# Shaping a nanobody against a sigma factor

The target is a sigma-70 family RNA polymerase sigma factor from Eubacteriales.

Target sequence: MDENELIRRSKEGDTESFSQLVLIYERRIINYAFRMLRDQNDAEDAAQEAFLRAYRKLDSFNGDAAFSTWLYTILNNICLDILRKRKRSGEHAQVSINQSSADDDEYEIQIEDSSPGPYDSYRKKAAMKALEAAIEKLSDEHKAVIVMRDIHGLEYDEIAKVTGTSLGTVKSRISRARIALRKILEEDRELFT

Starting nanobody, numbered sequentially rather than by an antibody scheme: QVQLQESGGGLVQAGGSLRLSCAASGTIVSEALNGWYRQAPGKEREFVAAINSSRRTLYADSVKGRFTISRDNAKNTVYLQMNSLKPEDTAVYYCAVFEELEGSNSIQNYWGQGTQVTVSS

Predicted starting complex, target first:
Amino acid sequence: MDENELIRRSKEGDTESFSQLVLIYERRIINYAFRMLRDQNDAEDAAQEAFLRAYRKLDSFNGDAAFSTWLYTILNNICLDILRKRKRSGEHAQVSINQSSADDDEYEIQIEDSSPGPYDSYRKKAAMKALEAAIEKLSDEHKAVIVMRDIHGLEYDEIAKVTGTSLGTVKSRISRARIALRKILEEDRELFT
Amino acid sequence: QVQLQESGGGLVQAGGSLRLSCAASGTIVSEALNGWYRQAPGKEREFVAAINSSRRTLYADSVKGRFTISRDNAKNTVYLQMNSLKPEDTAVYYCAVFEELEGSNSIQNYWGQGTQVTVSS
């Protein structure tokens, strides 16, 4: 089934066609929400709210952007509102976005001294865990553009539409976000060595 | 080189049952959206059933309560159990896999060759 045909039928009130769109995008939408919110229940709730809003506003979708980009716009606004609410409430026991993991002992491979194991496999897992932890240390705005660009593959102009900012702002924010990410990764490596 | 191999089609009397299988290679069905579609002669291809990576299911109204989609992750195979078959279920049934490309905003669609189901009255 062509995505454009699903959208057209959904605008005509065909709920089966919209449910197929939900099944297509559900995993990606929940993944983005989880990376932003770091709480599975909140991520699932945000994703569900995003699809409900998309359904209610589907008549306003005119195809100027890809449907996925429009859906990301709705979802991103929901996620940022949740994050702003968390900051205003003074929640000191944060969702584990800023948990220290930079110099964890579980990255030391002391058990393998007695055996020639696949050290490359362990190093790849440790590097990926360190990367994910570093992304979580980014500001909300930097995290959003890194996840959209480098994880989910949105182009710069799509990110500009999602964030409601200029292309120039997106380019500079991504550049600064990548610099911040590299700095966090370098600091973790220095503490580890 | 995703390959989808359907099996289990054939001729059956009304009220009978068939189980269709879709064996996949080159993709992991537990990480994709898997679907069954059908096309009767002279008609457009229509949705039958789908199951996603979270095992959520969706059925066309015409098959609800009669058909069940399922997945065996160990065999990398998707099934369609068709019960209480009717002559109007006569069609070519296609397996589909909709796979997300990692690091991309793209979904790839893969289709099987189709298997004929014929329900005699």
């Amino acid at each position: 089934m062509d995505e454009n045909e699903l959208i057209r039928r959904s605008k005509e009130g065909d709920t089966e066609s919209f449910s197929q769109l939900v099944l297509i995008y559900e995993r990606r939408i929940i993944n983005y929400a989880f990376r932003m919110l770091r709480d599975q229940n909140d991520a699932e709730d945000a994703a569900q709210e995003a699809f409900l809003r998309a359904y209610r506003k589907l008549d306003s979708f005119n195809g100027d952007a890809a449907f996925s980009t429009w859906l990301y716009t709705i979802l991103n606004n929901i996620c940022l509102d949740i994050l702003r609410k968390r900051k205003r409430s003074g929640e000191h026991a944060q969702v584990s976005i800023n948990q220290s993991s930079a110099d964890d002992d579980e990255y030391e491979i002391q058990i393998e001294d007695s055996s020639p194991g696949p050290y490359d496999s362990y190093r790849k897992k440790a590097a990926m865990k360190a990367l994910e932890a570093a992304i979580e240390k980014l500001s909300d705005e930097h995290k959003a553009v890194i996840v959209m660009r480098d994880i989910h593959g949105l182009e710069y102009d799509e990110i500009a539409k999602v964030t409601g900012t200029s292309l120039g702002t997106v380019k500079s924010r991504i550049s600064r976000a990548r610099i911040a990410l590299r700095k966090i990764l370098e600091e973790d490596r220095e503490l580890f060595t | 080189q995703v390959q989808l191999q359907e099996s289990g089609g054939g001729l059956v009397q009304a009220g009978g049952s068939l189980r269709l299988s879709c064996a996949a290679s080159g993709t992991i069905v537990s990480e994709a959206l898997n679907g069954w579609y059908r096309q009767a002669p002279g008609k457009e291809r229509e949705f039958v059933a789908a199951i996603n990576s979270s095992r959520r299911t969706l059925y066309a109204d015409s098959v609800k309560g009669r058909f069940t989609i399922s997945r065996d992750n160990a065999k990398n195979t998707v099934y369609l159990q068709m019960n209480s078959l009717k002559p109007e279920d006569t069609a070519v049934y296609y397996c589909a896999v909709f796979e997300e490309l990692e690091g991309s905003n793209s979904i790839q669609n893969y289709w099987g060759q189709g298997t004929q189901v014929t329900v005699s009255s």

All structures and verdicts here come from computed predictions rather than measurements.

## CDR3 and the target's N-terminal region

Problem. Is it true, as my colleague thinks, that the V29I/I107V variant is predicted to bind more poorly than the starting nanobody?

Solution. No, it is predicted to bind more strongly, and becomes the incumbent. In CDR3, I107 only grazes target I24 and R28, whereas V107 settles against target I24 and Y25, suggesting a better hydrophobic fit. CDR1 position 29 has no stable contact either way, though neither mutation is tested alone.

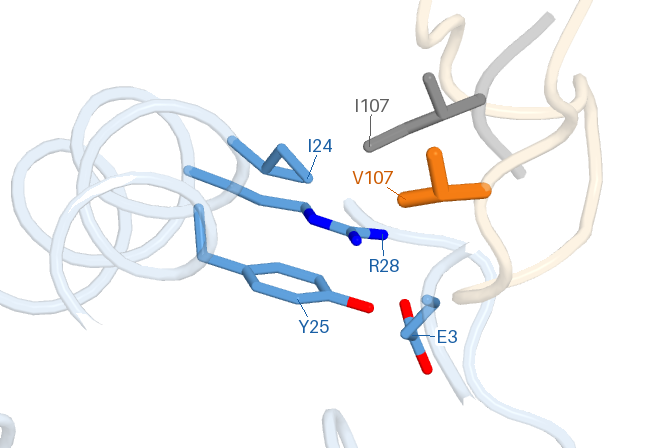
I107V beside target I24, Y25 and R28, with the old side chain gray, the new orange and target residues blue. Only one of the repeated predictions is pictured each time, with dashes for its possible hydrogen bonds; the text follows the consensus of the predictions, so the two can differ.

Problem. Would you kindly tell me whether N105F is a gain or a loss for binding?

Solution. Seemingly a large loss, by prediction. CDR3's N105 hydrogen-bonds to target S68, T69 and E158. Phenylalanine cannot make those side-chain bonds, which may explain why the variant cannot be placed reliably on the target.

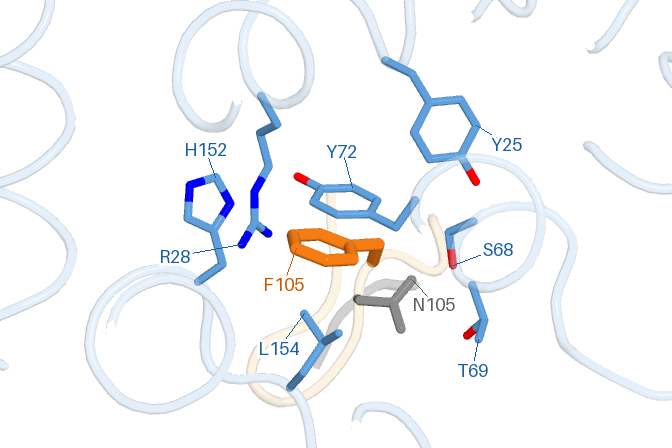
N105F among target S68, T69, Y72 and L154.

Problem. Indicate whether F98Y/S106G raises, lowers or preserves binding.

Solution. It raises predicted binding, and both CDR3 mutations are kept. Y98 retains phenylalanine's packing against target M1 and I24 and adds a hydrogen bond to the M1 backbone. S106 has no lasting contact, while G106 brushes target E3 and Y25. Nearby, binder N105 loses its bonds to target T69 and E158, as binder G103 and S104 bond to target R28 and E158. The new hydroxyl, a more flexible loop or both could be responsible.

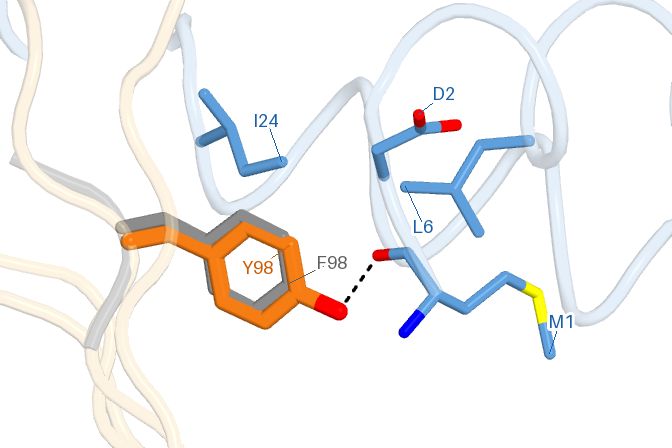
F98Y near target M1, D2 and I24.

Problem. Label N105F/N109T as gain, loss or neutral for binding.

Solution. A predicted gain, and the new incumbent. N105 now lacks a steady partner, whereas F105 lies against target Y72, H152 and L154 and bonds to R28 through its backbone. Also in CDR3, T109 loosens asparagine's contact with target D2, which gains a bond from framework W111. Phenylalanine may suit the altered loop because it no longer displaces hydrogen bonds, but N109T could also contribute.

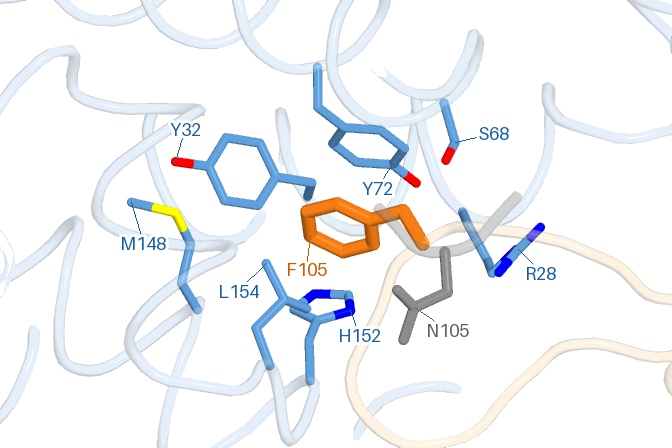
N105F among target Y72, H152 and L154, with the old binder overlaid on the new pose.

## CDR1 against the target helix

Problem. Is L33A worth synthesizing if my goal is tighter binding?

Solution. Yes, probably: predicted binding improves, and the mutation is carried forward. CDR1's L33 touches target L23 and I24; alanine retains only I24, while framework Y37 gains a bond to the target M1 backbone. Removing bulk may let the surrounding surface seat better.

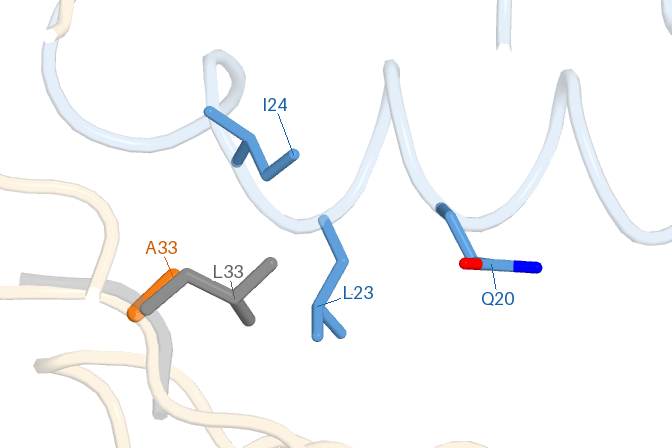
L33A facing target Q20, L23 and I24.

## CDR3 around target R28 and Y72

Problem. My colleague expects E100D/L101K to bind more poorly than the incumbent. Do you agree?

Solution. No, predicted binding is comparable, and the incumbent stays. D100 keeps glutamate's salt bridge with target R28. K101 loses the backbone bond that L101 makes to that arginine, apparently at little cost.

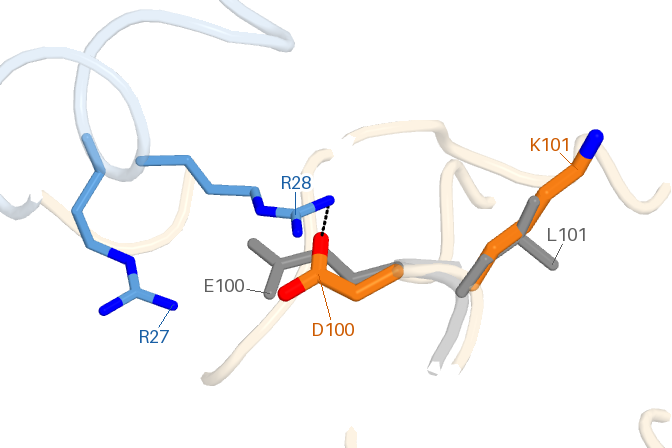
E100D/L101K beside target R27 and R28.

Problem. In your view, is F105I/T109S a gain or a loss?

Solution. A loss in predicted binding. F105 contacts target R28, Y32, Y72, H152 and L154; isoleucine gives up Y32 and H152 while picking up S68 and T69. S109 loses threonine's faint contact with the target's N-terminus. A branched side chain may match this aromatic patch less well than a ring, although the two mutations are not separated.

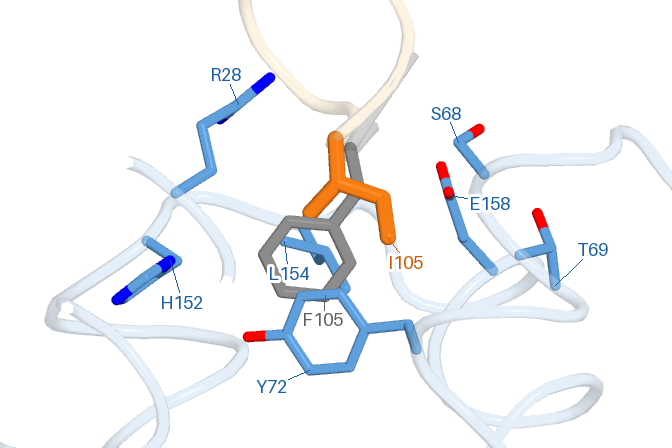
F105I among target S68, T69, Y72 and H152.

Problem. Does E99R/E100D raise, lower or preserve binding?

Solution. It preserves predicted binding. Binder position 99 has no steady partner with either charge, and D100 maintains the salt bridge to target R28. The charge reversal seems to fall outside the working interface.

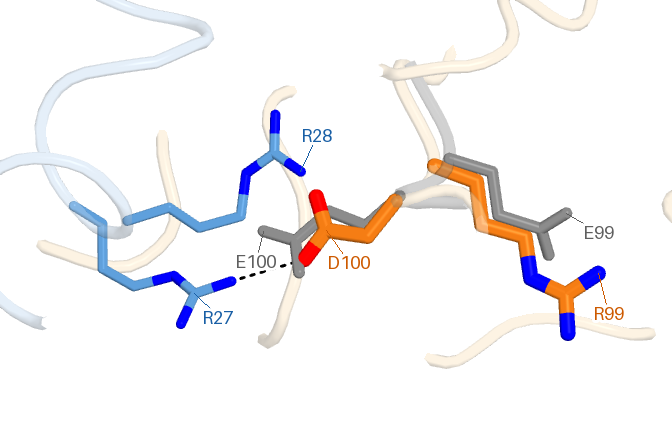
E99R/E100D with target R27 and R28.

Problem. Classify E100D alone as gain, loss or neutral.

Solution. Neutral for predicted binding. Both acids rest against target R28 and pair with its charge, so side-chain length appears unimportant here. A bond from binder S53 to target R27 disappears without evident penalty.

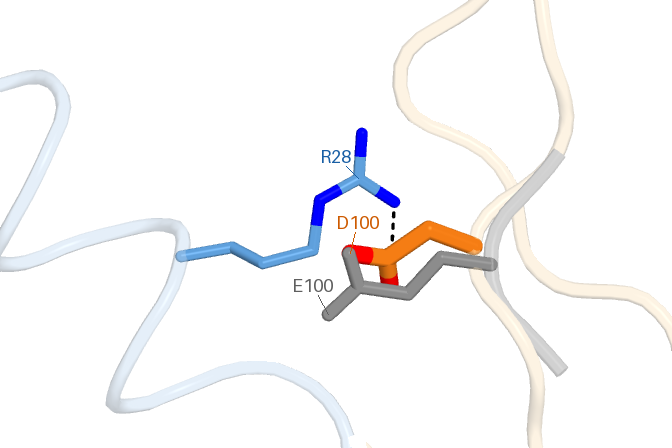
E100D next to target R28.

## CDR2 and CDR3 across the interface

Problem. Is N52D/F105L worth making for tighter binding?

Solution. No, it is predicted to bind far worse. In the incumbent, CDR2's N52 hydrogen-bonds to target E26 and the L23 backbone, while binder F105 covers the aromatic patch. The variant yields no trustworthy pose, so its contacts are unknown. Aspartate would remove a hydrogen-bond donor and put negative charge beside target E26, but losing the ring could matter too.

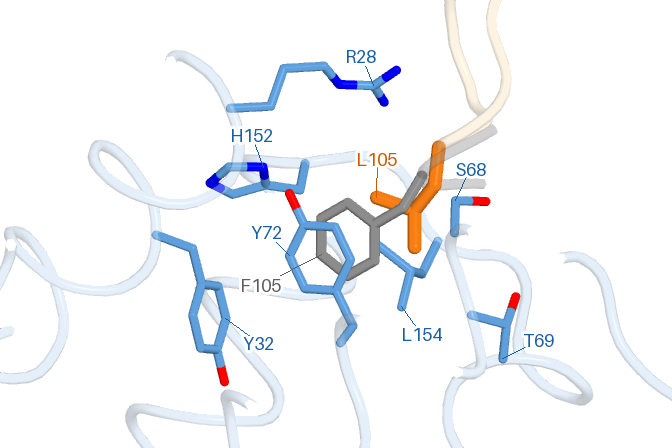
F105L with target Y32, Y72, H152 and L154.

Problem. My colleague suspects that S54W/V107Y weakens binding. What is your opinion?

Solution. Predicted binding is comparable. CDR2's S54 merely skims target R27, whereas tryptophan covers target E26, R27 and I30. Y107 keeps valine's contacts with target I24 and Y25 and bonds to E3, while binder Y98 loses its packing against target M1. The added contacts bring no net advantage.

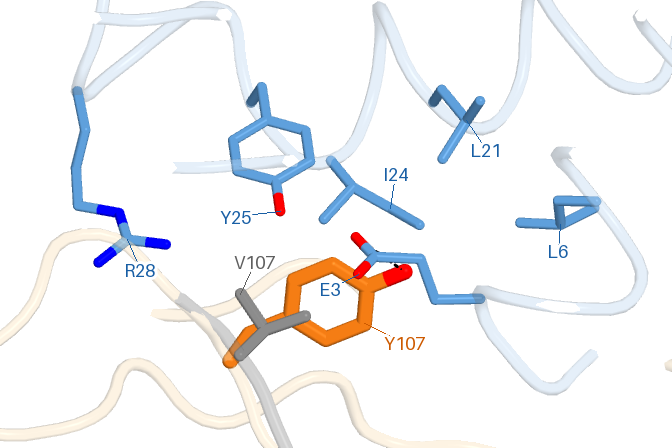
V107Y near target E3, I24 and Y25.

Problem. Would you judge E100R/F105D a gain or a loss?

Solution. A loss, as modelled. R100 replaces the salt bridge to target R28 with two neighboring positive charges. D105 bonds to target S68 and the T69 backbone, but abandons the aromatic contacts and approaches the target's negative E158. Either repulsion, or the lost packing, could account for the decline.

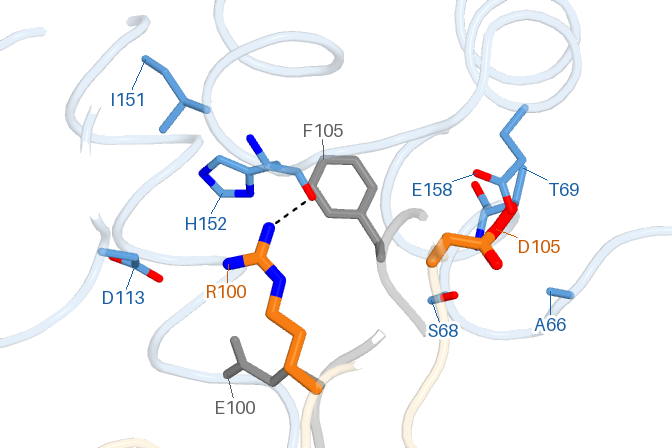
E100R/F105D with target S68, T69, H152 and E158.

Problem. Indicate whether A50P raises, lowers or preserves binding.

Solution. It preserves computed binding. In CDR2, alanine lightly touches target L23, and proline lightly touches both Q20 and L23. Binder L58 gains packing against target L23, while binder Y37 loses its bonds to target M1 and Q20. These changes may offset one another.

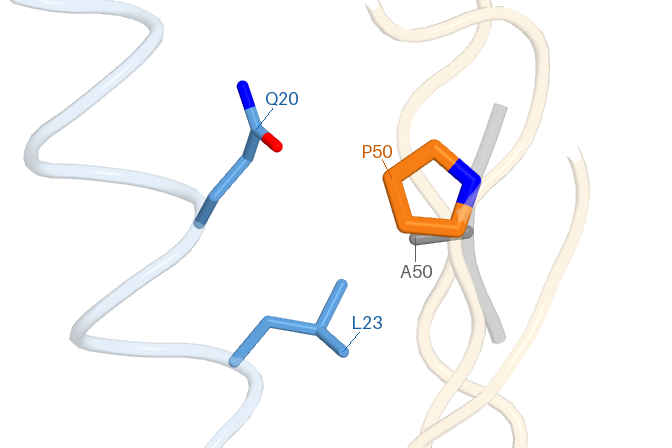
A50P opposite target Q20 and L23.

Problem. Label S54L/V107N as gain, loss or neutral.

Solution. Neutral, by prediction. L54 lies against target E26 and R27, where serine makes little contact. N107 trades valine's packing against target I24 and Y25 for a hydrogen bond to R28. Either both positions are tolerant or the effects cancel.

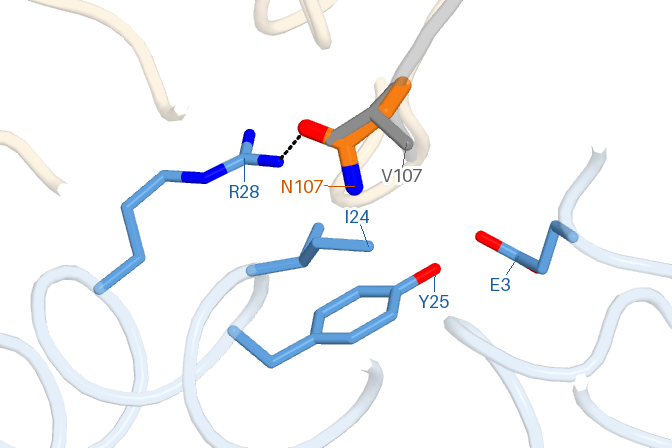
V107N beside target I24, Y25 and R28.

Problem. Should I synthesize F105S/T109V for tighter binding?

Solution. Probably not; predicted binding looks unchanged. S105 stays against target Y72 and L154 and replaces the ring's other contacts with hydrogen bonds to target R28, S68, T69 and E158, some through backbone atoms. V109 meets target D2 more fully than threonine does. A polar network may thus substitute for aromatic packing, possibly with help from valine.

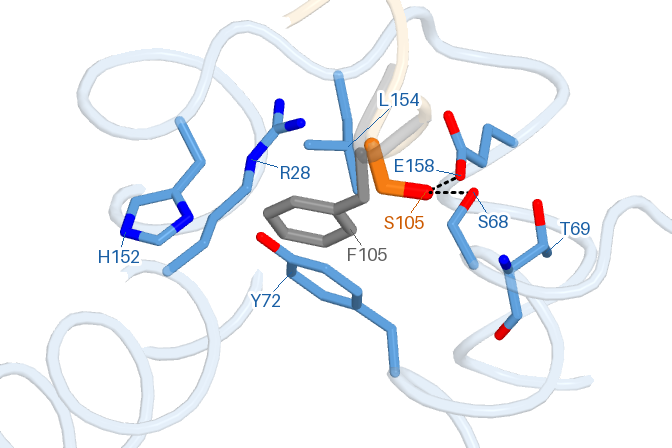
F105S among target S68, T69, Y72 and E158.

Problem. Is it true, as my colleague thinks, that L101W/G103L is expected to bind more poorly than the incumbent?

Solution. Yes, predicted binding is much weaker. In CDR3, W101 loses leucine's backbone bond to target R28 and finds no stable partner. L103 loses glycine's backbone bond to target E155 and instead contacts target R28, Y72, H152 and L154, the patch used by binder F105, which loses target Y32. Crowding plausibly distorts the loop, though either mutation could be responsible.

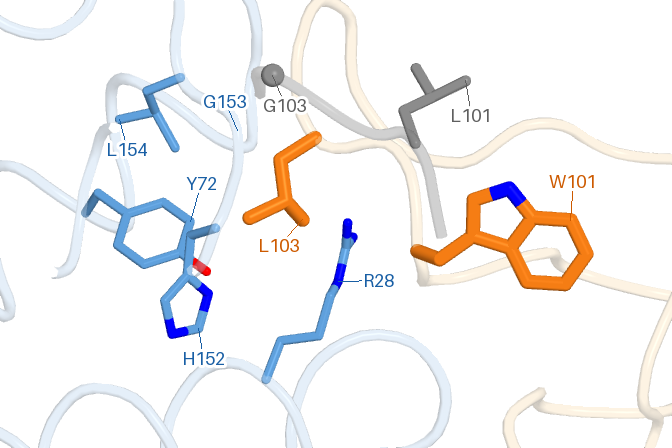
L101W/G103L near target R28, Y72, H152 and L154, with the old binder overlaid on the new pose.

Problem. Would you kindly tell me whether S53D/E100D is a gain or a loss?

Solution. Seemingly neither; the prediction is a wash. CDR2's D53 remains against target R27 but loses serine's hydrogen bond and forms no salt bridge, despite the opposite charges. D100 again keeps its pairing with target R28.

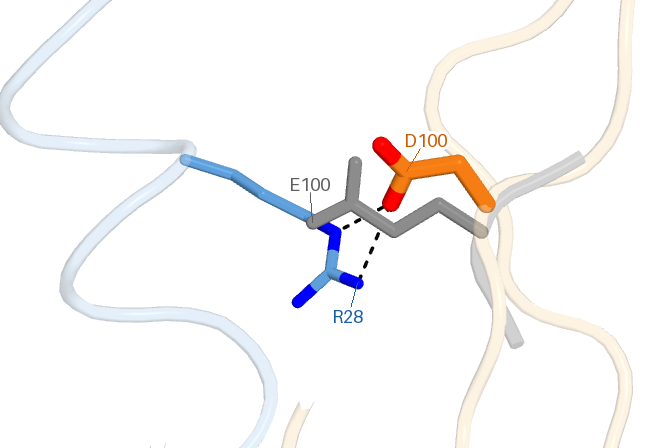
E100D alongside target R28.

## The whole interface

The best design carries V29I/L33A/F98Y/N105F/S106G/I107V/N109T. It is predicted to bind far better than the starting nanobody, with a confidently modelled interface.

Final sequence: QVQLQESGGGLVQAGGSLRLSCAASGTIISEAANGWYRQAPGKEREFVAAINSSRRTLYADSVKGRFTISRDNAKNTVYLQMNSLKPEDTAVYYCAVYEELEGSFGVQTYWGQGTQVTVSS

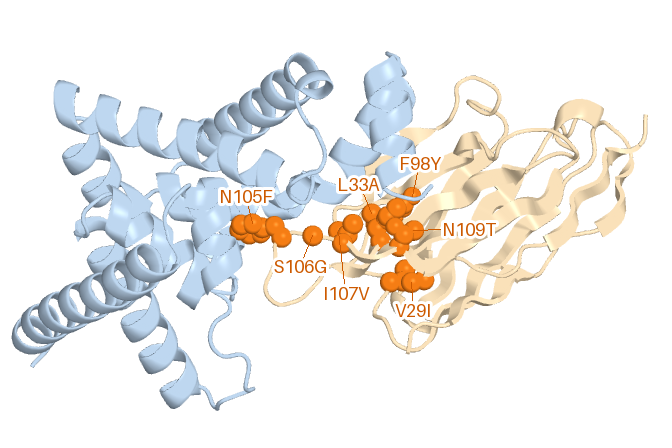
The final complex, with the target pale blue, the binder pale orange and side chains differing from the start as orange spheres.

Along the target's N-terminal region, the predictions favor a small side chain at binder position 33, the only improvement traced to a single mutation. Binder Y98 and V107, each introduced with another mutation, join it around target I24. Binder N52 and R56 meet target E26 with a hydrogen bond and a salt bridge, while framework Y37 and F47 lie against target Q20.

In CDR3, the predictions favor an acid of either length at 100 to pair with target R28, and a loop with glycines at 103 and 106. In that loop, position 105 suits phenylalanine against target Y32, Y72, H152 and L154, although a hydrogen-bonding serine does comparably alongside V109. Phenylalanine fares badly in the earlier loop, so its value depends on context.

Extra bulk at binder positions 54 and 107 brings no predicted benefit in the combinations tried. Judging from paired mutations, the predictions argue against large residues at 101 and 103, aliphatic replacements for F105, positive charge facing target R28, and negative charge beside target E26 or E158.